The target is a winged helix-turn-helix domain-containing protein from Chloroflexia.

Target sequence, possibly a single domain: MARARAFDDEHQPASIAAATQSQTRWTDDEDAVLIERHDAHAYVLARELRRTLYSVRHRRDRLRRRGLLP

Starting nanobody, numbered sequentially along the chain: QVQLVESGGGLVQAGGSLRLSCTASGRTSSIAASAWFRQAPGKEREFLATVNWANGRTYYMDSVKGRFTISRDKGKNTVYLQMDSLKPEDTAVYYCTARLVDSPGKIYWGQGTQVTVSS

All structures here are computed models of target and binder together, and every binding outcome is a prediction drawn from them, not a measurement.

## G105Y

The binder's G105, in CDR3, only grazes target D29, E30, V33 and L49. The predicted consequence of G105Y is that binding worsens. The variant has no reliable pose, so its contacts cannot explain why, and the starting design remains the current lead.

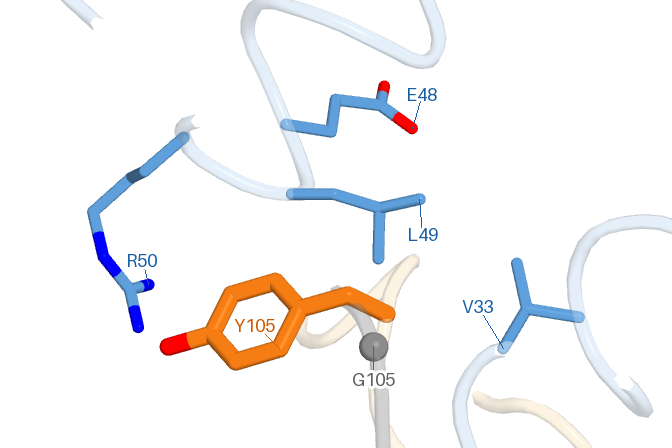
G105Y is shown near target V33, E48, L49 and R50, with the old side chain gray, the new one orange and target residues blue. Throughout, dashed lines are the polar contacts of just the one model drawn; the description keeps to bonds found in a majority of the models.

## A33L/Y59L

The binder's A33, in CDR1, hardly reaches target E36, while Y59, in CDR2, rests against target H38 and P70. With A33L/Y59L, modelled affinity falls sharply. No dependable pose emerges, and the loss cannot be assigned to either leucine. Neither edit is kept.

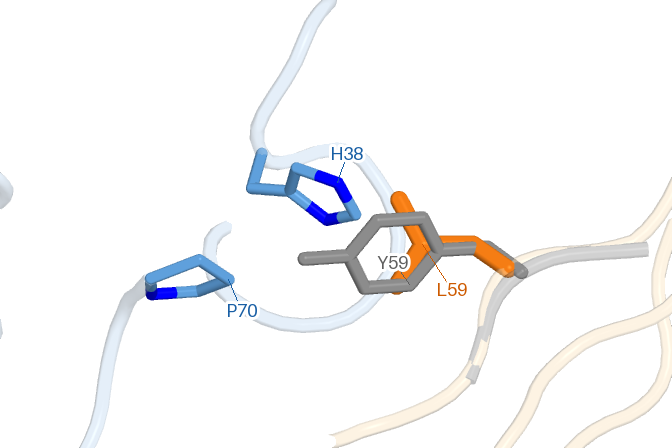
Y59L is shown with target H38 and P70, the variant laid onto the earlier design's pose.

## A33K

A33K puts a long, positively charged side chain where the binder's alanine just brushes target E36. Placed in the current lead, it shifts predicted binding favorably and is carried forward.

K33 packs against E36. The binder's R99 also gains packing on E36 and its I107 on target D29, although its T50 loses a hydrogen bond to E36. Lysine probably suits this spot because it spans the gap and brings positive charge to an acidic surface.

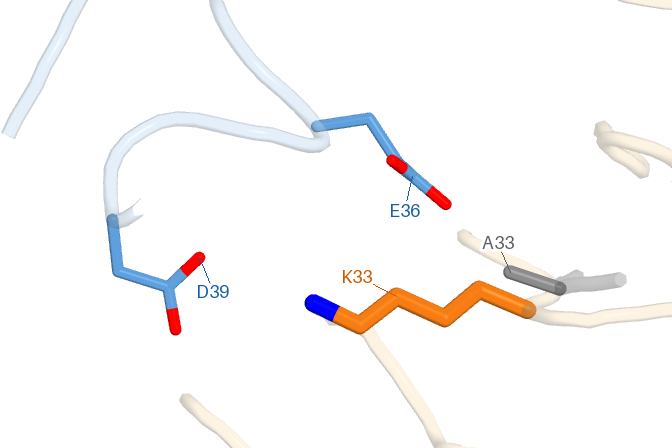
A33K is shown with target E36 and D39.

## R99V

The binder's R99, in CDR3, packs on target E36 and R37, forming a salt bridge with the glutamate while sitting close to the arginine's like charge. For R99V, the prediction is weaker binding, so R99 stays.

Valine retains packing on both residues, and the binder's A35 and T97 pick up contacts with E36, but the salt bridge is gone, as is packing between binder E44 and target L68. The attraction to E36 seems to be worth more than relief from repulsion by R37.

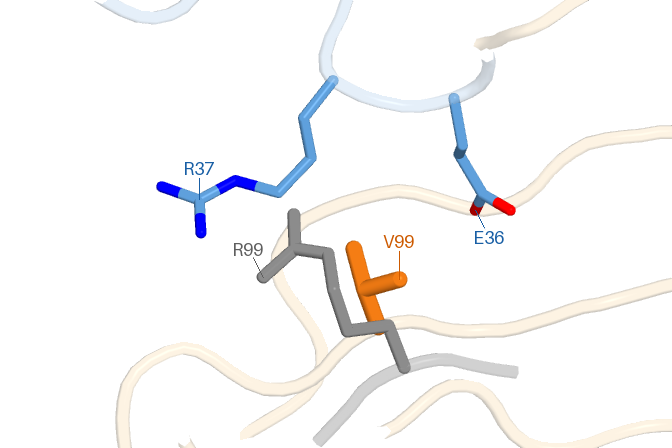
R99V is shown with target E36 and R37.

## T50H/Y59F

Both edits lie in CDR2, where T50 now makes only glancing contact with target E36 and Y59 lies against target H38 and P70. With T50H/Y59F, affinity is expected to increase, and the variant becomes the current lead.

H50 forms a hydrogen bond to H38, while F59 preserves the ring packing on H38 and P70 without the tyrosine hydroxyl. The new hydrogen bond is a plausible source of the gain, but the two edits are not tested separately.

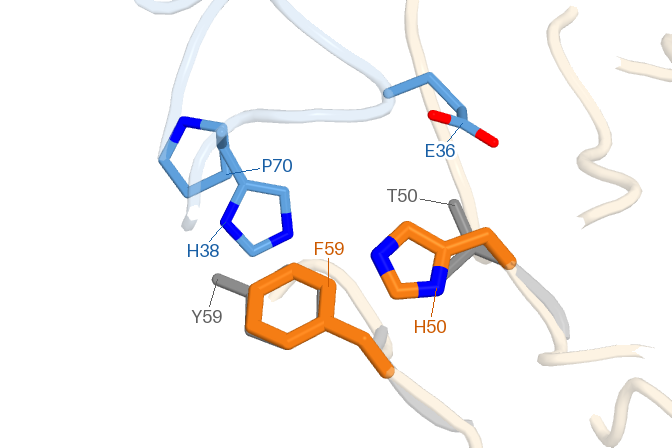
T50H and Y59F are shown with target E36, H38 and P70.

## P104W

The binder's P104, in CDR3, packs against target E48. Introducing P104W into the current lead shifts computed binding unfavorably, and proline is retained.

Tryptophan still packs on E48, and the binder's K33 gains a hydrogen bond to the backbone of target E36, so the contacts do not account for the decline. Proline's rigidity may help hold the loop in shape.

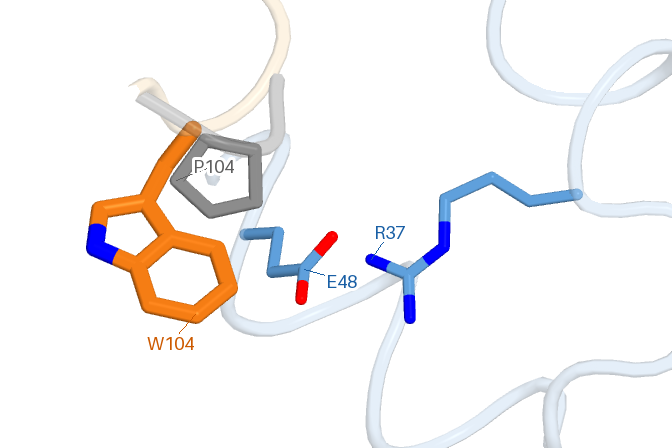
P104W is shown with target R37 and E48.

## A35Q

The binder's A35, at the end of CDR1, has minimal contact with target E36. The modelled consequence of A35Q is much poorer binding, and the edit is dropped. The variant finds no convincing pose. One possibility is that glutamine needs more room than is available beside E36.

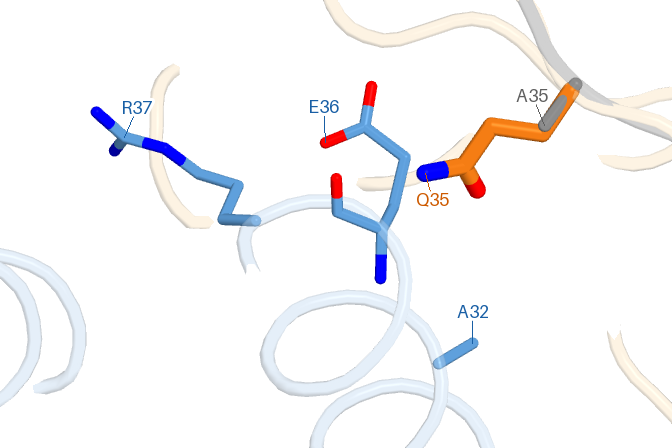
A35Q is shown with target A32, E36 and R37, the variant laid onto the earlier design's pose.

## A35I/P104H

This variant replaces the binder's A35, at the edge of target E36, and P104, which leans on target E48. With A35I/P104H, predicted affinity drops steeply, and neither edit is kept.

There is no trustworthy pose to inspect. Single edits at each position have also fared poorly, so either change, or both, could be responsible.

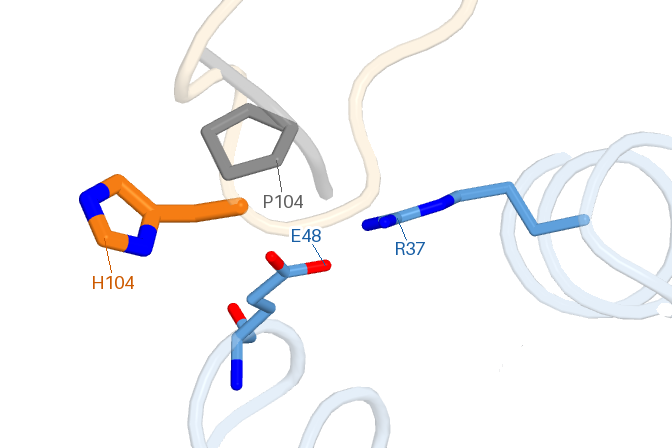
P104H is shown with target R37 and E48, the variant laid onto the earlier design's pose.

## I107R

The binder's I107, in CDR3, lies along a target helix, touching D29, A32 and V33. Placing I107R in the current lead shifts predicted binding strongly for the worse, so it is set aside.

The model settles on no clear pose. Although acidic residues are close by, A32 and V33 form a nonpolar patch that is probably a poor home for a long, charged side chain.

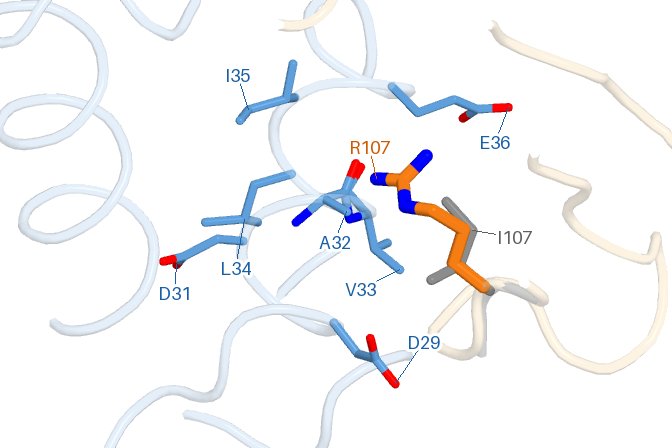
I107R is shown with target D29 and D31 through E36, the variant laid onto the earlier design's pose.

## P104D

P104D substitutes an acidic residue for the binder proline that sits against target E48. Its computed consequence is far weaker binding, and the current lead is unchanged.

D104 scarcely contacts E48. Repulsion between the two carboxylates is a likely cause, perhaps compounded by losing proline's constraint on the loop.

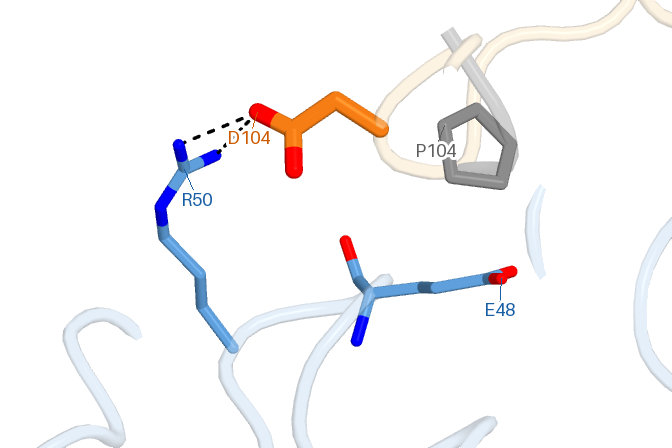
P104D is shown with target E48 and R50, the old binder laid onto the new pose.

## F59T

The binder's F59 covers target H38 and P70. With F59T, affinity is expected to decrease greatly, and phenylalanine stays.

Threonine reaches P70 but not H38. The binder's F47 gains packing on P70 and its M61 on target L68 and L69. However, a salt bridge that the current lead makes between its K33 and target D39 disappears, along with packing of binder E44 on target L68 and binder I107 on target D29. These scattered changes suggest that the ring helps set how the whole nanobody sits.

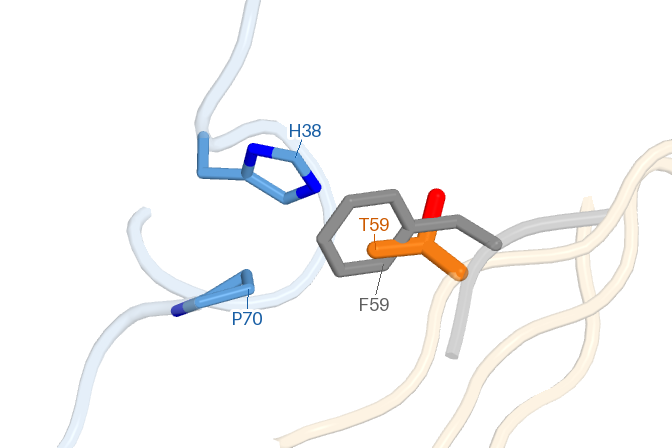
F59T is shown with target H38 and P70.

## F59L/G105A

The binder's F59 packs on target H38 and P70, while G105 skims target V33, E48 and L49. Together, F59L/G105A shift modelled binding unfavorably and are not carried forward.

Leucine keeps both of phenylalanine's partners, and A105 packs on E48. Yet the salt bridge from binder K33 to target D39 is again lost, and binder F47 again moves against P70. The resemblance to F59T hints at position 59, though the pair leaves the cause unresolved.

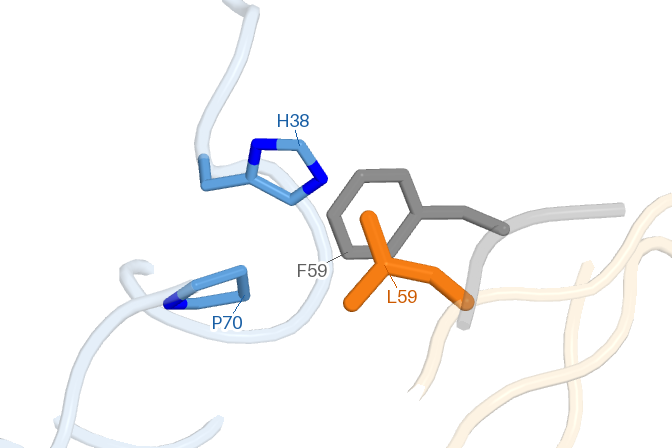
F59L is shown with target H38 and P70.

## G105F

G105F adds an aromatic ring where the binder's glycine lightly touches target V33, E48 and L49. The prediction is that binding holds about level, and the current lead keeps glycine.

F105 packs on E48 and L49. The binder's I107 trades target D29 for E36, and its F37 loses contact with target A32, so gains and losses may cancel. A ring evidently can fit here. The earlier tyrosine differs in both its hydroxyl and the design that carried it, leaving the contrast unexplained.

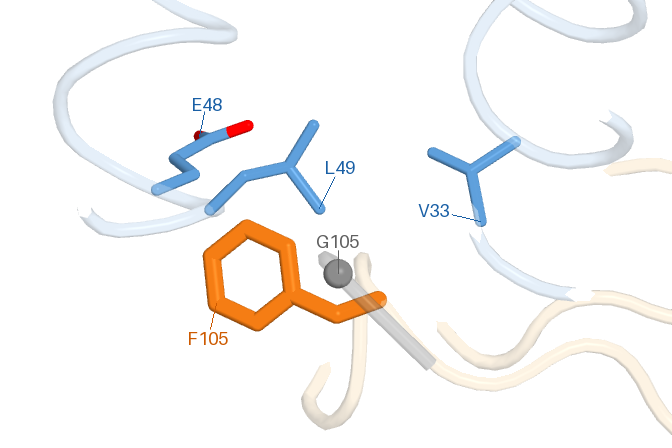
G105F is shown with target V33, E48 and L49.

## H50I

The binder's H50 makes a hydrogen bond with target H38. With H50I, computed affinity decreases markedly, so histidine is retained.

No well-defined pose results. Isoleucine's side chain cannot form a hydrogen bond, which supports the idea that the polar contact with H38 matters, although its branched shape could also fit badly.

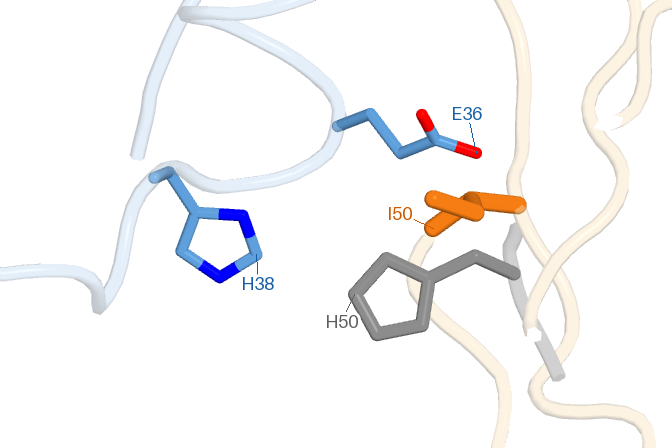
H50I is shown with target E36 and H38.

## I107L

The binder's I107 contacts target D29, A32 and V33. When I107L is placed in the current lead, predicted binding shifts favorably, and the edit is adopted.

Leucine keeps A32 and V33 and reaches target E36 in place of D29. The gain comes despite binder F37 losing its packing on target I35 and binder W109 losing its hydrogen bond to D29. Moving the branch one carbon outward probably fits the helix better while keeping the side chain nonpolar.

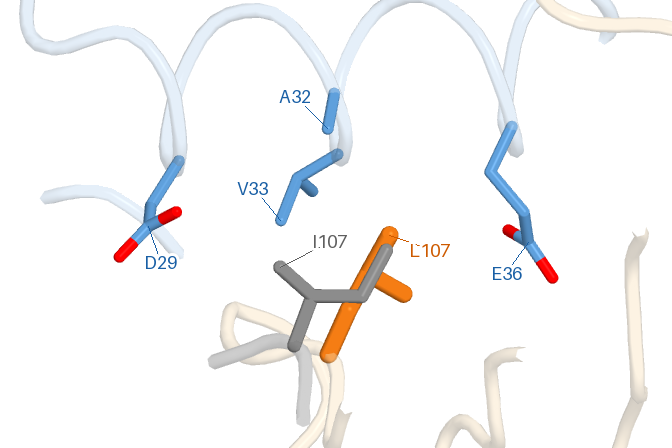
I107L is shown with target D29, A32, V33 and E36.

## K33H

The binder's K33 packs along target E36 and forms a salt bridge with target D39. The predicted consequence of K33H is a large loss of binding, and lysine stays.

Histidine hardly meets E36 and makes no bridge to D39. Packing of binder R99 on E36 and binder E44 on target L68 is also lost. Being shorter and mostly uncharged, histidine seems to lack both of lysine's advantages.

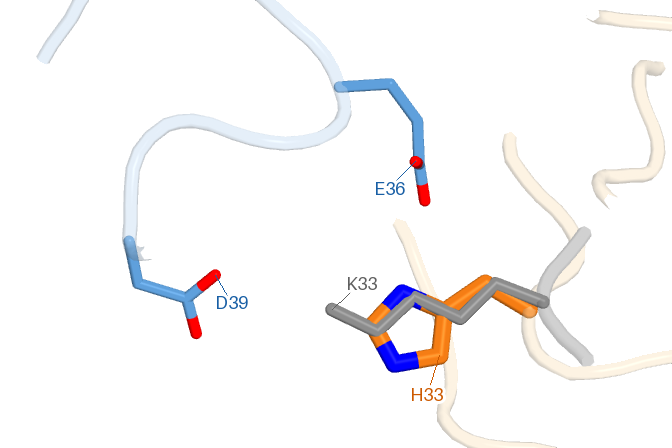
K33H is shown with target E36 and D39.

## F59G

F59G removes the binder side chain that rests on target H38 and P70. With this edit, affinity is predicted to decrease, and it is not kept.

G59 has no stable contact with the target. The binder's K33 exchanges its bridge to target D39 for a hydrogen bond to the backbone of target E36, while binder R45 gains a salt bridge with target D29 and binder F47 packs on P70. This compensation may explain why glycine costs less than threonine, so size alone does not order the outcomes here.

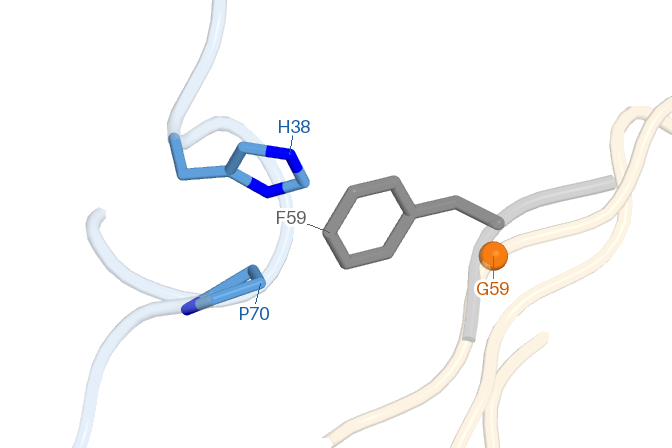
F59G is shown with target H38 and P70.

## What the predictions favor

The best design overall carries A33K/T50H/Y59F/I107L. It has a confidently modelled interface and is predicted to bind far better than the start.

Final sequence: QVQLVESGGGLVQAGGSLRLSCTASGRTSSIAKSAWFRQAPGKEREFLAHVNWANGRTFYMDSVKGRFTISRDKGKNTVYLQMDSLKPEDTAVYYCTARLVDSPGKLYWGQGTQVTVSS

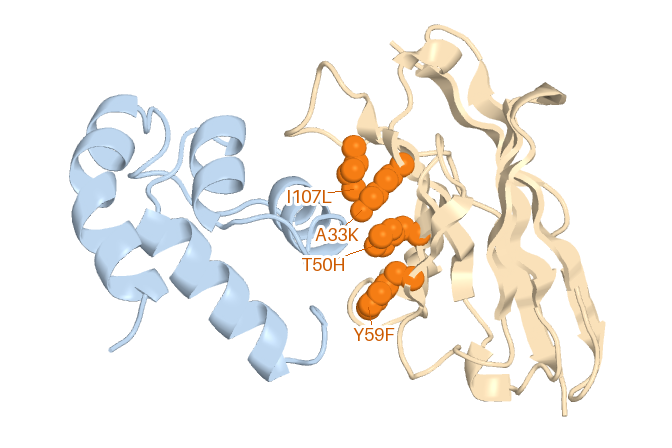
The whole final complex is shown with the target pale blue, the binder pale orange and the side chains that differ from the start as orange spheres.

The predictions favor long, positive side chains facing the target's acidic residues: binder K33 for E36 and D39, and binder R99 for E36. The target's H38 appears to want a hydrogen-bonding partner at binder position 50, along with an aromatic ring at 59 that also covers target P70. The target's A32 and V33 suit an aliphatic residue at binder position 107, with leucine preferred to isoleucine.

Unedited framework residues complete the modelled interface. Binder F37 and W109 pack on target A32, F47 on I35 and M61 on P70. Binder E44 forms a salt bridge with target R66 and touches L68, and binder R45 hydrogen-bonds to the backbone of target D28.

On the binder, the predictions favor keeping alanine at 35 and proline at 104, and show no benefit from enlarging G105. They argue against an acid facing target E48, arginine at binder position 107, a nonpolar replacement for H50, removal of the ring at 59, and loss of the positive charge at 33 or 99.